Researcher: The target is endoribonuclease L-PSP from Actinomycetes: MEERIGYSRAVRVDSTLYVSGTATVDTDGKVVGQDTYEQAQYAFEKVDAVLGQAGYTRADAVMVRIYLADGADFEQAMQAYSEAYGAAKPAISVLNVLPFGLPGMLLEVELTAVRDDRGAERA
The starting antibody Fv is: VH: QVQLVQSGAEVKKPGASVKVSCKAFGYTFPLYFMHWVRQAPGQGLEWVGWIFPGEGITNYAQKFQGRVTMTRDTSISTAYMELSRLRSDDTAVYYCARDGFLNPAFEIWGQGTMVTVSS VL: DIQMTQSPSSVSASVGDRVTIACRASESVRSYLNWYQQRPGKAPQLLIYAASYLHSGVPSRFSGSGSGTDFTLTINSLQPEDFATYYCQQTGRYPFTFGGGTKLEIK

The predicted pose of the binder on its target:
């Protein structure tokens, strides 16, 4: 996909890392997770792996965007989010979207991280 | 019961390679990072790296880059760590450890695999 | 790399004592700090995650506190089974790093 349509998994500009929308599918194109919570867990772990390869952690997250398909359980998504990012306390947007192209896919996650924001204010 | 079971002790000569296995039980293997940590005799703990089994993606401490390879086989819920070009200061107990989904913490540890490198 | 410094490196104490172990990070790790117990010949076991949260099954005599760079593990009313080596670990920045350990011995 990345080579076919020309996009990167993540792009770093100075201290800022932009992580592309991350779907709940494995390398075989299958949806991973039986419910919204498990799918969210998988998506956040995929993002965490991308962060790690770039030298970032969840602690560096400053903005998380969560896109929920119709049929997703909002409370399950927020539970997984709170568990993964509650300590980092990034800015967050949660948006309802039209169904993704894969049956059973309930959410996608986008994230921005900044490595040297230790003095950043949290409202 | 959630547990990690590692392969048995290994004795190797300098310059050889070793491959340690870690079989996971009682949880959904692809959803959790697997870390490797070593401990030389009488010493502290040292993080080697991780693999995310769902994607096969890895991250190694710079000290081990170029000598360590972490892989997995999801069909048998097993992670592997191979360390090449062994030297005597690689003698250690090697642990696999699963982190939690909450703030990264190593919640479940394997029993450890002693790797002895001697001429 | 974030250096994790534990003090003291060893401590002798009696059953019933209150023991504190300090851990200092060379840079802020916010609350991304864990504590482990390792008994001789055994794998480490998680005690505290996220600086202050008690892992399931860990006795309430263990507690953790701190944020940023300065952290403390406290054991209230020391028991015979608490003689072990204790390690802090930061997970705020790669590579993940451990403190050098604190060996707790019975007096």
């Amino acid at each position: 996909m990345e080579e076919r349509i020309g996009y990167s998994r993540a792009v770093r500009v100075d201290s800022t890392l932009y992580v592309s929308g991350t779907a709940t599918v494995d390398t075989d194109g299958k949806v991973v997770g039986q419910d919204t919570y498990e799918q969210a867990q998988y998506a956040f772990e995929k993002v965490d792996a991308v962060l790690g390869q770039a030298g970032y952690t969840r602690a560096d997250a400053v903005m998380v965007r969560i896109y929920l398909a119709d049929g997703a359980d909002f409370e399950q998504a927020m539970q997984a989010y709170s568990e993964a990012y509650g300590a980092a306390k990034p800015a967050i947007s949660v948006l309802n979207v039209l169904p993704f192209g894969l049956p059973g896919m309930l959410l996608e996650v986008e994230l921005t991280a900044v490595r040297d924001d230790r003095g950043a204010e949290r409202a | 019961q959630v547990q990690l079971v590692q392969s048995g002790a290994e004795v190797k000569k300098p310059g050889a390679s070793v491959k340690v296995s870690c079989k996971a039980f009682g949880y959904t293997f692809p959803l959790y990072f697997m870390h490797w940590v070593r401990q030389a005799p009488g010493q502290g703990l040292e993080w080697v790296g991780w693999i995310f089994p769902g994607e096969g993606i890895t991250n190694y401490a710079q000290k081990f880059q170029g000598r360590v390879t972490m892989t997995r086989d999801t069909s048998i819920s097993t992670a592997y760590m191979e360390l090449s070009r062994l030297r005597s200061d690689d003698t250690a107990v090697y642990y696999c450890a699963r982190d939690g989904f909450l703030n990264p913490a190593f919640e479940i540890w394997g029993q450890g695999t002693m790797v002895t490198v001697s001429s | 790399d974030i250096q994790m410094t534990q003090s003291p490196s060893s401590v002798s104490a009696s059953v019933g004592d209150r023991v504190t172990i300090a851990c200092r990070a060379s840079e802020s790790v916010r609350s991304y700090l864990n504590w482990y117990q390792q008994r001789p010949g055994k794998a480490p076991q998680l005690l505290i995650y996220a600086a202050s949260y008690l892992h399931s099954g860990v006795p309430s005599r263990f507690s953790g506190s701190g944020s940023g760079t300065d952290f403390t593990l406290t054991i209230n009313s020391l028991q015979p089974e608490d003689f072990a080596t204790y390690y802090c670990q930061q997970t705020g920045r790669y590579p993940f790093t451990f403190g050098g350990g604190t060996k707790l011995e019975i007096k």
Where do they meet?

Modeller: Mostly along target helices. Heavy F33, W50 and F52 cover the stretch from target Y42 to A49, with heavy F101 nearby. Light R30, Y32 and Y94 reach target G52–A59, A87 and A88. Every structure and binding outcome here is computed, not measured. Numbering is sequential along each chain, and residues without a heavy or light label are the target's.

Researcher: With that Fv as the parent sequence, what does heavy F33→H + heavy F101→L + light R93→S do?

Modeller: Predicted binding is about the same. Heavy H33 gains a hydrogen bond to E45, but the smaller heavy L101 leaves F44 and E45, and light S93 loses the hydrogen bond to R115's backbone. Gains and losses may cancel.

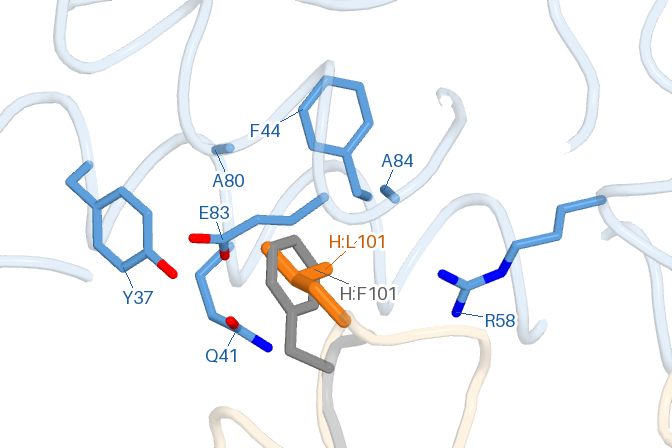
Heavy F101→L near Q41, F44 and E83, with the old side chain gray, the new orange and target residues blue. Throughout, dashed lines are the polar contacts of just the one model drawn; a bond that most other predictions lack is treated as absent in the text.

Researcher: And light R30→Y + light R93→L + light F96→S?

Modeller: Predicted binding is far weaker. The edits remove arginines that hydrogen-bond to the backbone of A59, A88 and R115. That may matter, but the mutant cannot be placed reliably, so its contacts are unknown.

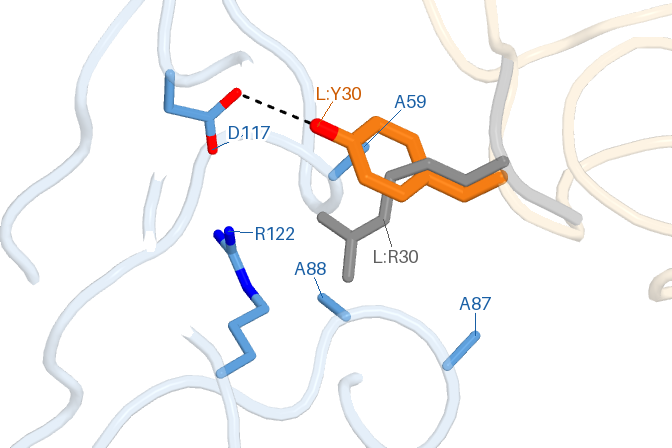
Light R30→Y near A59, A88 and R122.

Researcher: What about heavy I57→N + light E27→Y?

Modeller: It comes out roughly level in the prediction. Heavy N57 keeps Q53 but loses A49, while light Y27 rests against A120. The parent sequence stays.

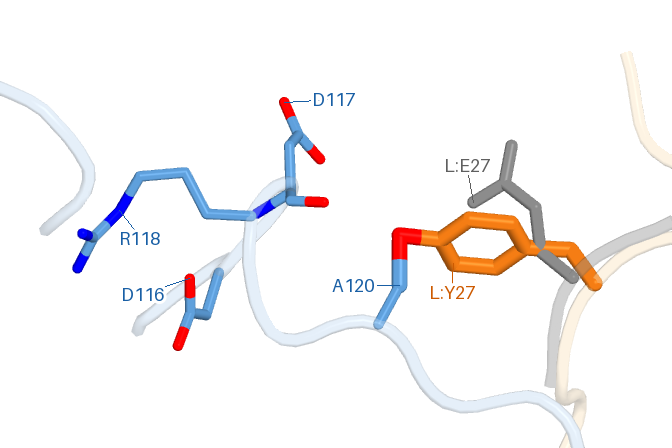
Light E27→Y near R118 and A120.

Researcher: How does light R30→W + light F96→L fare?

Modeller: It is expected to hurt. Light W30 lies against A59 and R118 without arginine's hydrogen bonds to the backbone, and light L96 loses a marginal touch on T57. Packing may be a poor substitute for those bonds, though neither edit is isolated.

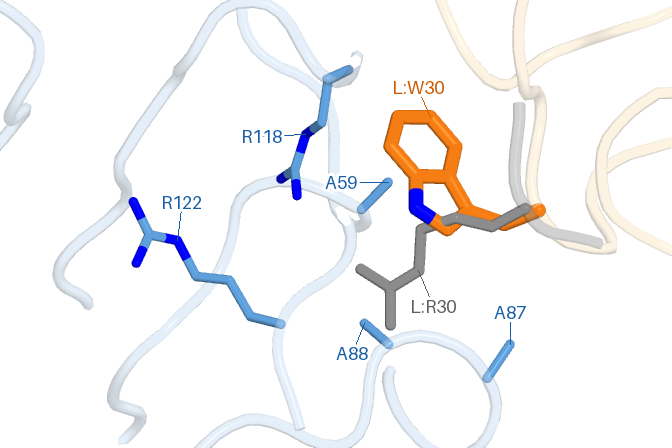
Light R30→W near A59, A88 and R118.

Researcher: Take heavy E55→N + heavy F101→M + light Y94→H.

Modeller: That mutant falls far behind in the prediction, with no dependable placement. In the parent sequence, heavy E55 hydrogen-bonds to Y42, heavy F101 spans Q41 and A84, and light Y94 covers G52, Y56 and T57. Disturbing any of these could be responsible.

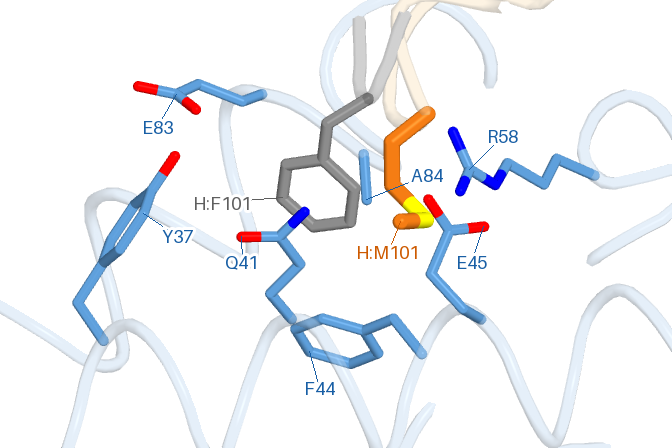
Heavy F101→M, overlaid on the parent's pose, near Q41, F44 and E83.

Researcher: What of heavy N103→Q + light Y94→E?

Modeller: It is predicted to weaken binding greatly, and its position is uncertain. Heavy N103 only grazes E83 and A87, so the likelier cause is swapping the well-packed ring of light Y94 for a charged group.

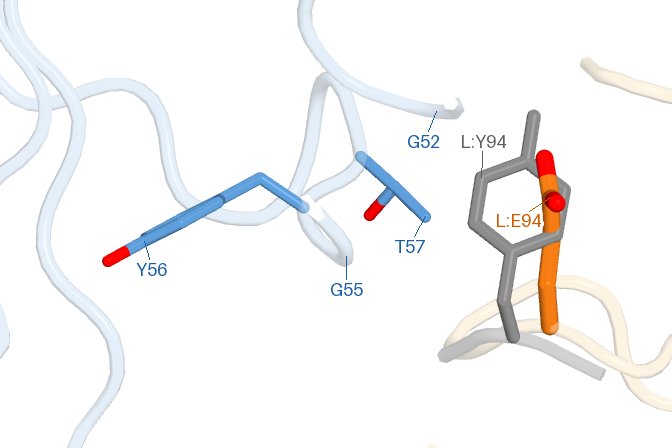
Light Y94→E near G52, Y56 and T57.

Researcher: And light Y32→T + light F96→Y?

Modeller: Predicted binding is much weaker, with no trustworthy structure. Light Y32 lies on A59 and A87 and hydrogen-bonds to A88's backbone. Threonine is probably too short for that, although light Y96 may contribute.

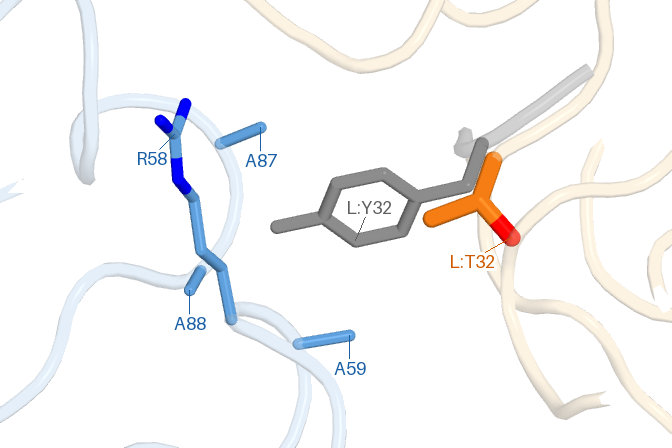
Light Y32→T near A59, A87 and A88.

Researcher: What happens with heavy I57→H + light Y32→W?

Modeller: It is expected to hurt badly. Heavy H57 retains A49 and Q53. Light W32 packs broadly but loses the hydrogen bond to A88, and heavy E55 loses its bond to Y42. Tyrosine's hydroxyl may matter more than ring area.

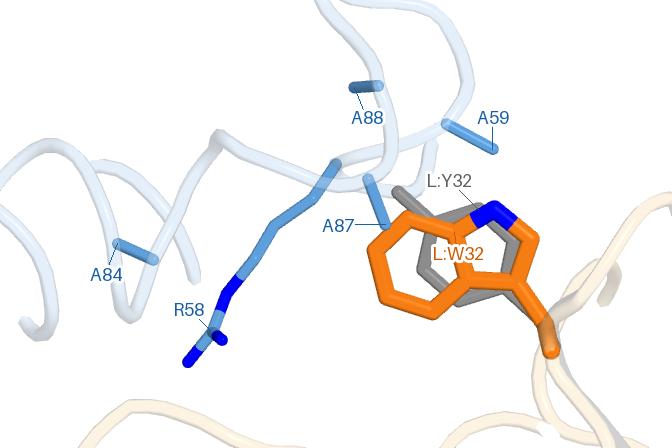
Light Y32→W near R58, A59, A87 and A88.

Researcher: How about heavy F101→L + heavy N103→D?

Modeller: Predicted binding is stronger, and this becomes the parent sequence. Heavy L101 keeps only the packing against Q41 and E45, heavy D103 skims R58 and E83, and heavy E55 gains a salt bridge to R9. Aspartate may suit the positive R58, but these contacts do not clearly explain the gain.

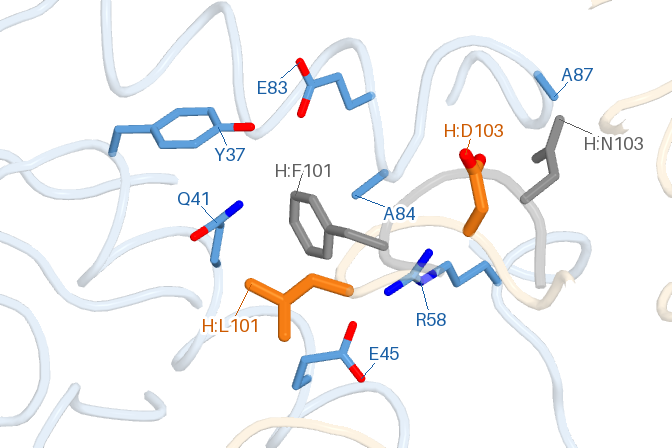
Heavy F101→L + heavy N103→D near Q41, E45, R58 and E83.

Researcher: From there, heavy L101→M + heavy D103→N + light Y94→I?

Modeller: It comes out far behind in the prediction. Heavy M101 merely brushes R58, heavy N103 makes no lasting contact, and light I94 keeps G52 and T57 but loses Y56. This again suggests a need for tyrosine there, without isolating it.

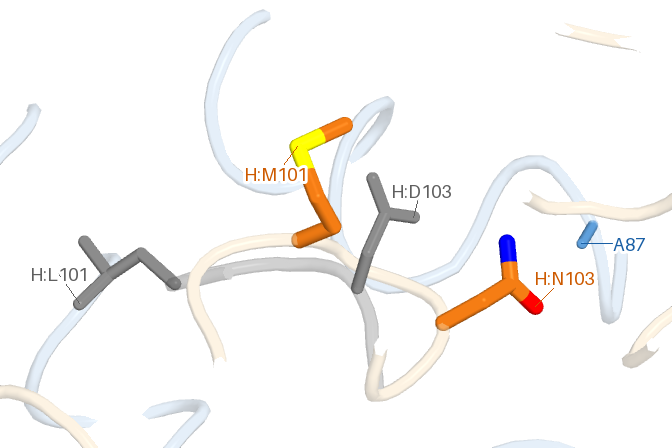
Heavy L101→M + heavy D103→N near A87, with the parent overlaid on the mutant's pose.

Researcher: What does heavy F52→R + heavy E55→W give?

Modeller: Far weaker predicted binding, and no reliable placement. Heavy F52 normally covers Y42, E45, K46 and A49, while heavy E55 pairs with R9 and K46. Removing an acid and adding arginine beside those positive residues is plausibly unfavorable.

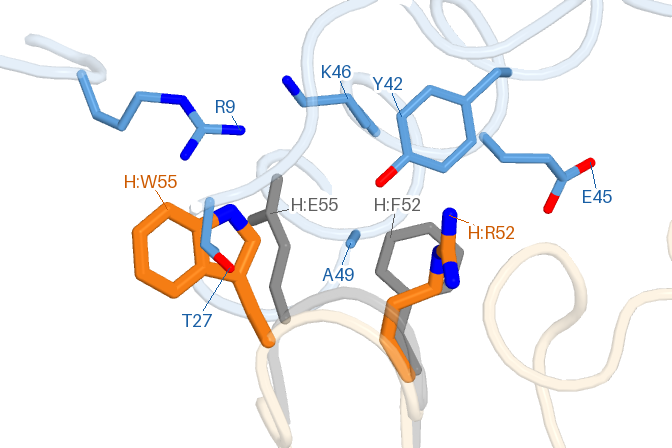
Heavy F52→R + heavy E55→W, overlaid on the parent's pose, near R9, Y42 and K46.

Researcher: And heavy L31→A + heavy L102→Y?

Modeller: Predicted binding is essentially unchanged, so neither edit is kept. Heavy A31 still meets Y42 and heavy Y102 still meets E83, suggesting some tolerance for size at both positions.

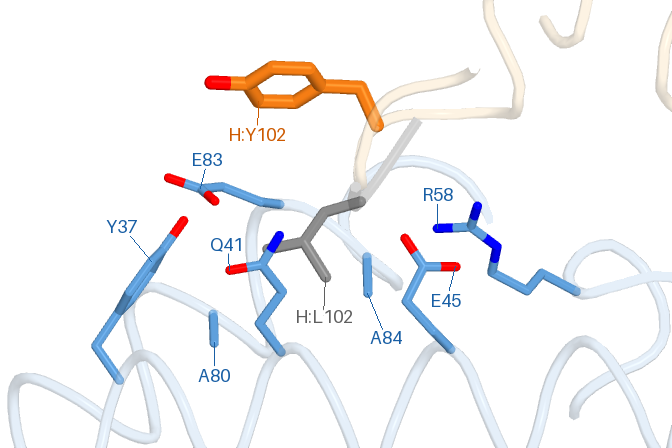
Heavy L102→Y near Q41, A80 and E83.

Researcher: What about heavy D99→R + light G92→S?

Modeller: This is predicted to strengthen binding, and both edits enter the parent sequence. Heavy D99 holds a negative charge near E45, whereas heavy R99 forms salt bridges with E45 and D48. Heavy L102 gains a backbone hydrogen bond to E45, and light S92 keeps the one to T57. The charge reversal is the likely, though unisolated, contributor, despite nearby R58 and the loss of heavy E55's salt bridges.

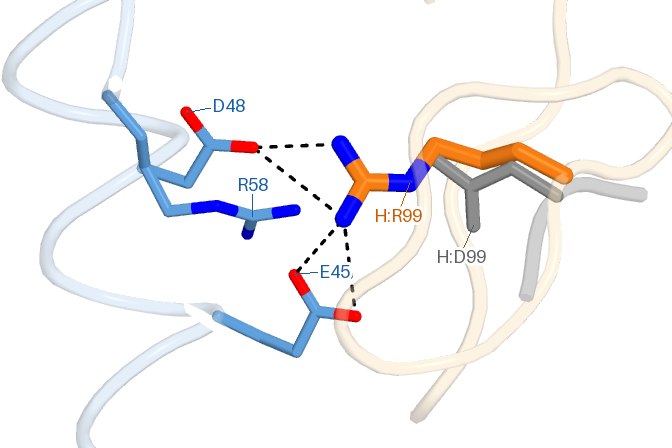
Heavy D99→R near E45, D48 and R58.

Researcher: How does heavy L31→K + heavy P53→N + heavy I57→L do?

Modeller: It comes out ahead in the prediction, and all three edits carry forward. Heavy K31 trades packing on Y42 for glancing contacts that include the acidic E38 and E45. Heavy N53, like the proline, has no stable contact, and heavy L57 keeps A49 but leaves Q53. Heavy E55 regains its bridge to R9 while losing its bond to Y42. Better charge matching is possible, but the cause is unclear.

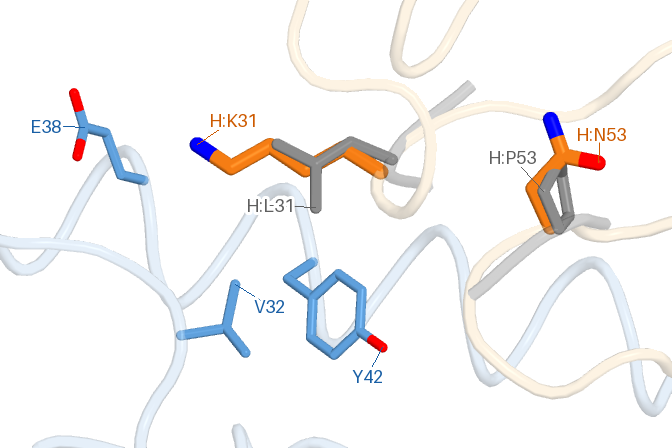
Heavy L31→K + heavy P53→N near V32, E38 and Y42.

Researcher: And heavy K31→I + heavy L101→P + light R93→E?

Modeller: Predicted binding is weaker. Heavy I31 packs against Q41 and Y42, and light E93 turns repulsion with R115 into a salt bridge. However, heavy P101 only skims the target, heavy L102 loses its backbone bond to E45, and heavy L57 leaves A49. Proline may distort the loop enough to outweigh the gains.

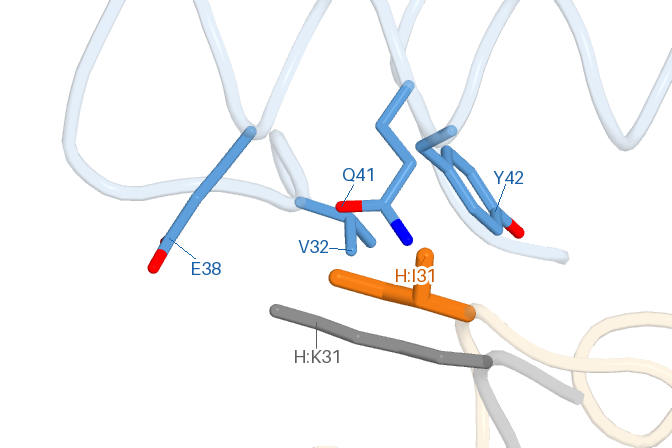
Heavy K31→I near E38, Q41 and Y42.

Researcher: Which design is best overall?

Modeller: The one carrying heavy L31→K + P53→N + I57→L + D99→R + F101→L + N103→D, together with light G92→S. Its predicted binding is far stronger than the starting Fv's, and its interface is modelled with confidence.
Its sequence is: VH: QVQLVQSGAEVKKPGASVKVSCKAFGYTFPKYFMHWVRQAPGQGLEWVGWIFNGEGLTNYAQKFQGRVTMTRDTSISTAYMELSRLRSDDTAVYYCARRGLLDPAFEIWGQGTMVTVSS VL: DIQMTQSPSSVSASVGDRVTIACRASESVRSYLNWYQQRPGKAPQLLIYAASYLHSGVPSRFSGSGSGTDFTLTINSLQPEDFATYYCQQTSRYPFTFGGGTKLEIK

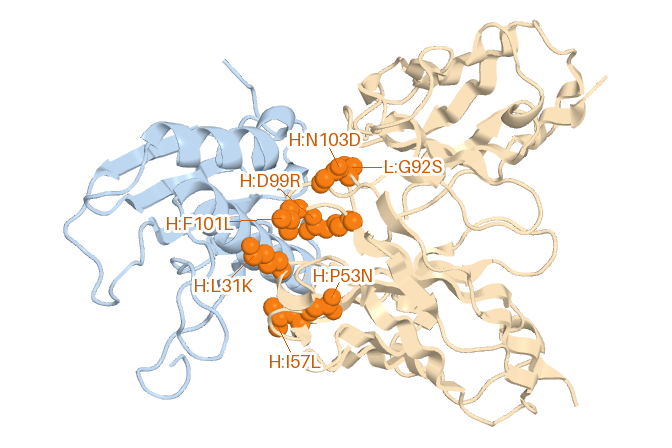
The final complex, with the target pale blue, the binder pale orange and side chains that differ from the start as orange spheres.

Researcher: So what does this target want from a binder?

Modeller: The predictions favor aromatic cover around A49 from heavy F33, W50 and F52, with complementary charges alongside: heavy R99 for E45 and D48, and heavy E55 for R9. Heavy L101 and L102 supply nonpolar packing around Q41, the latter also making backbone hydrogen bonds to E45 and R58. Light Y94 provides a ring against Y56, while light R30 and Y32 offer hydrogen bonds to the target's backbone.

They disfavor mutants that replace those light residues or light F96, put methionine or proline at heavy 101, or replace heavy F52 and E55 together. Since the edits all come in combinations, each preference for a single position remains an inference.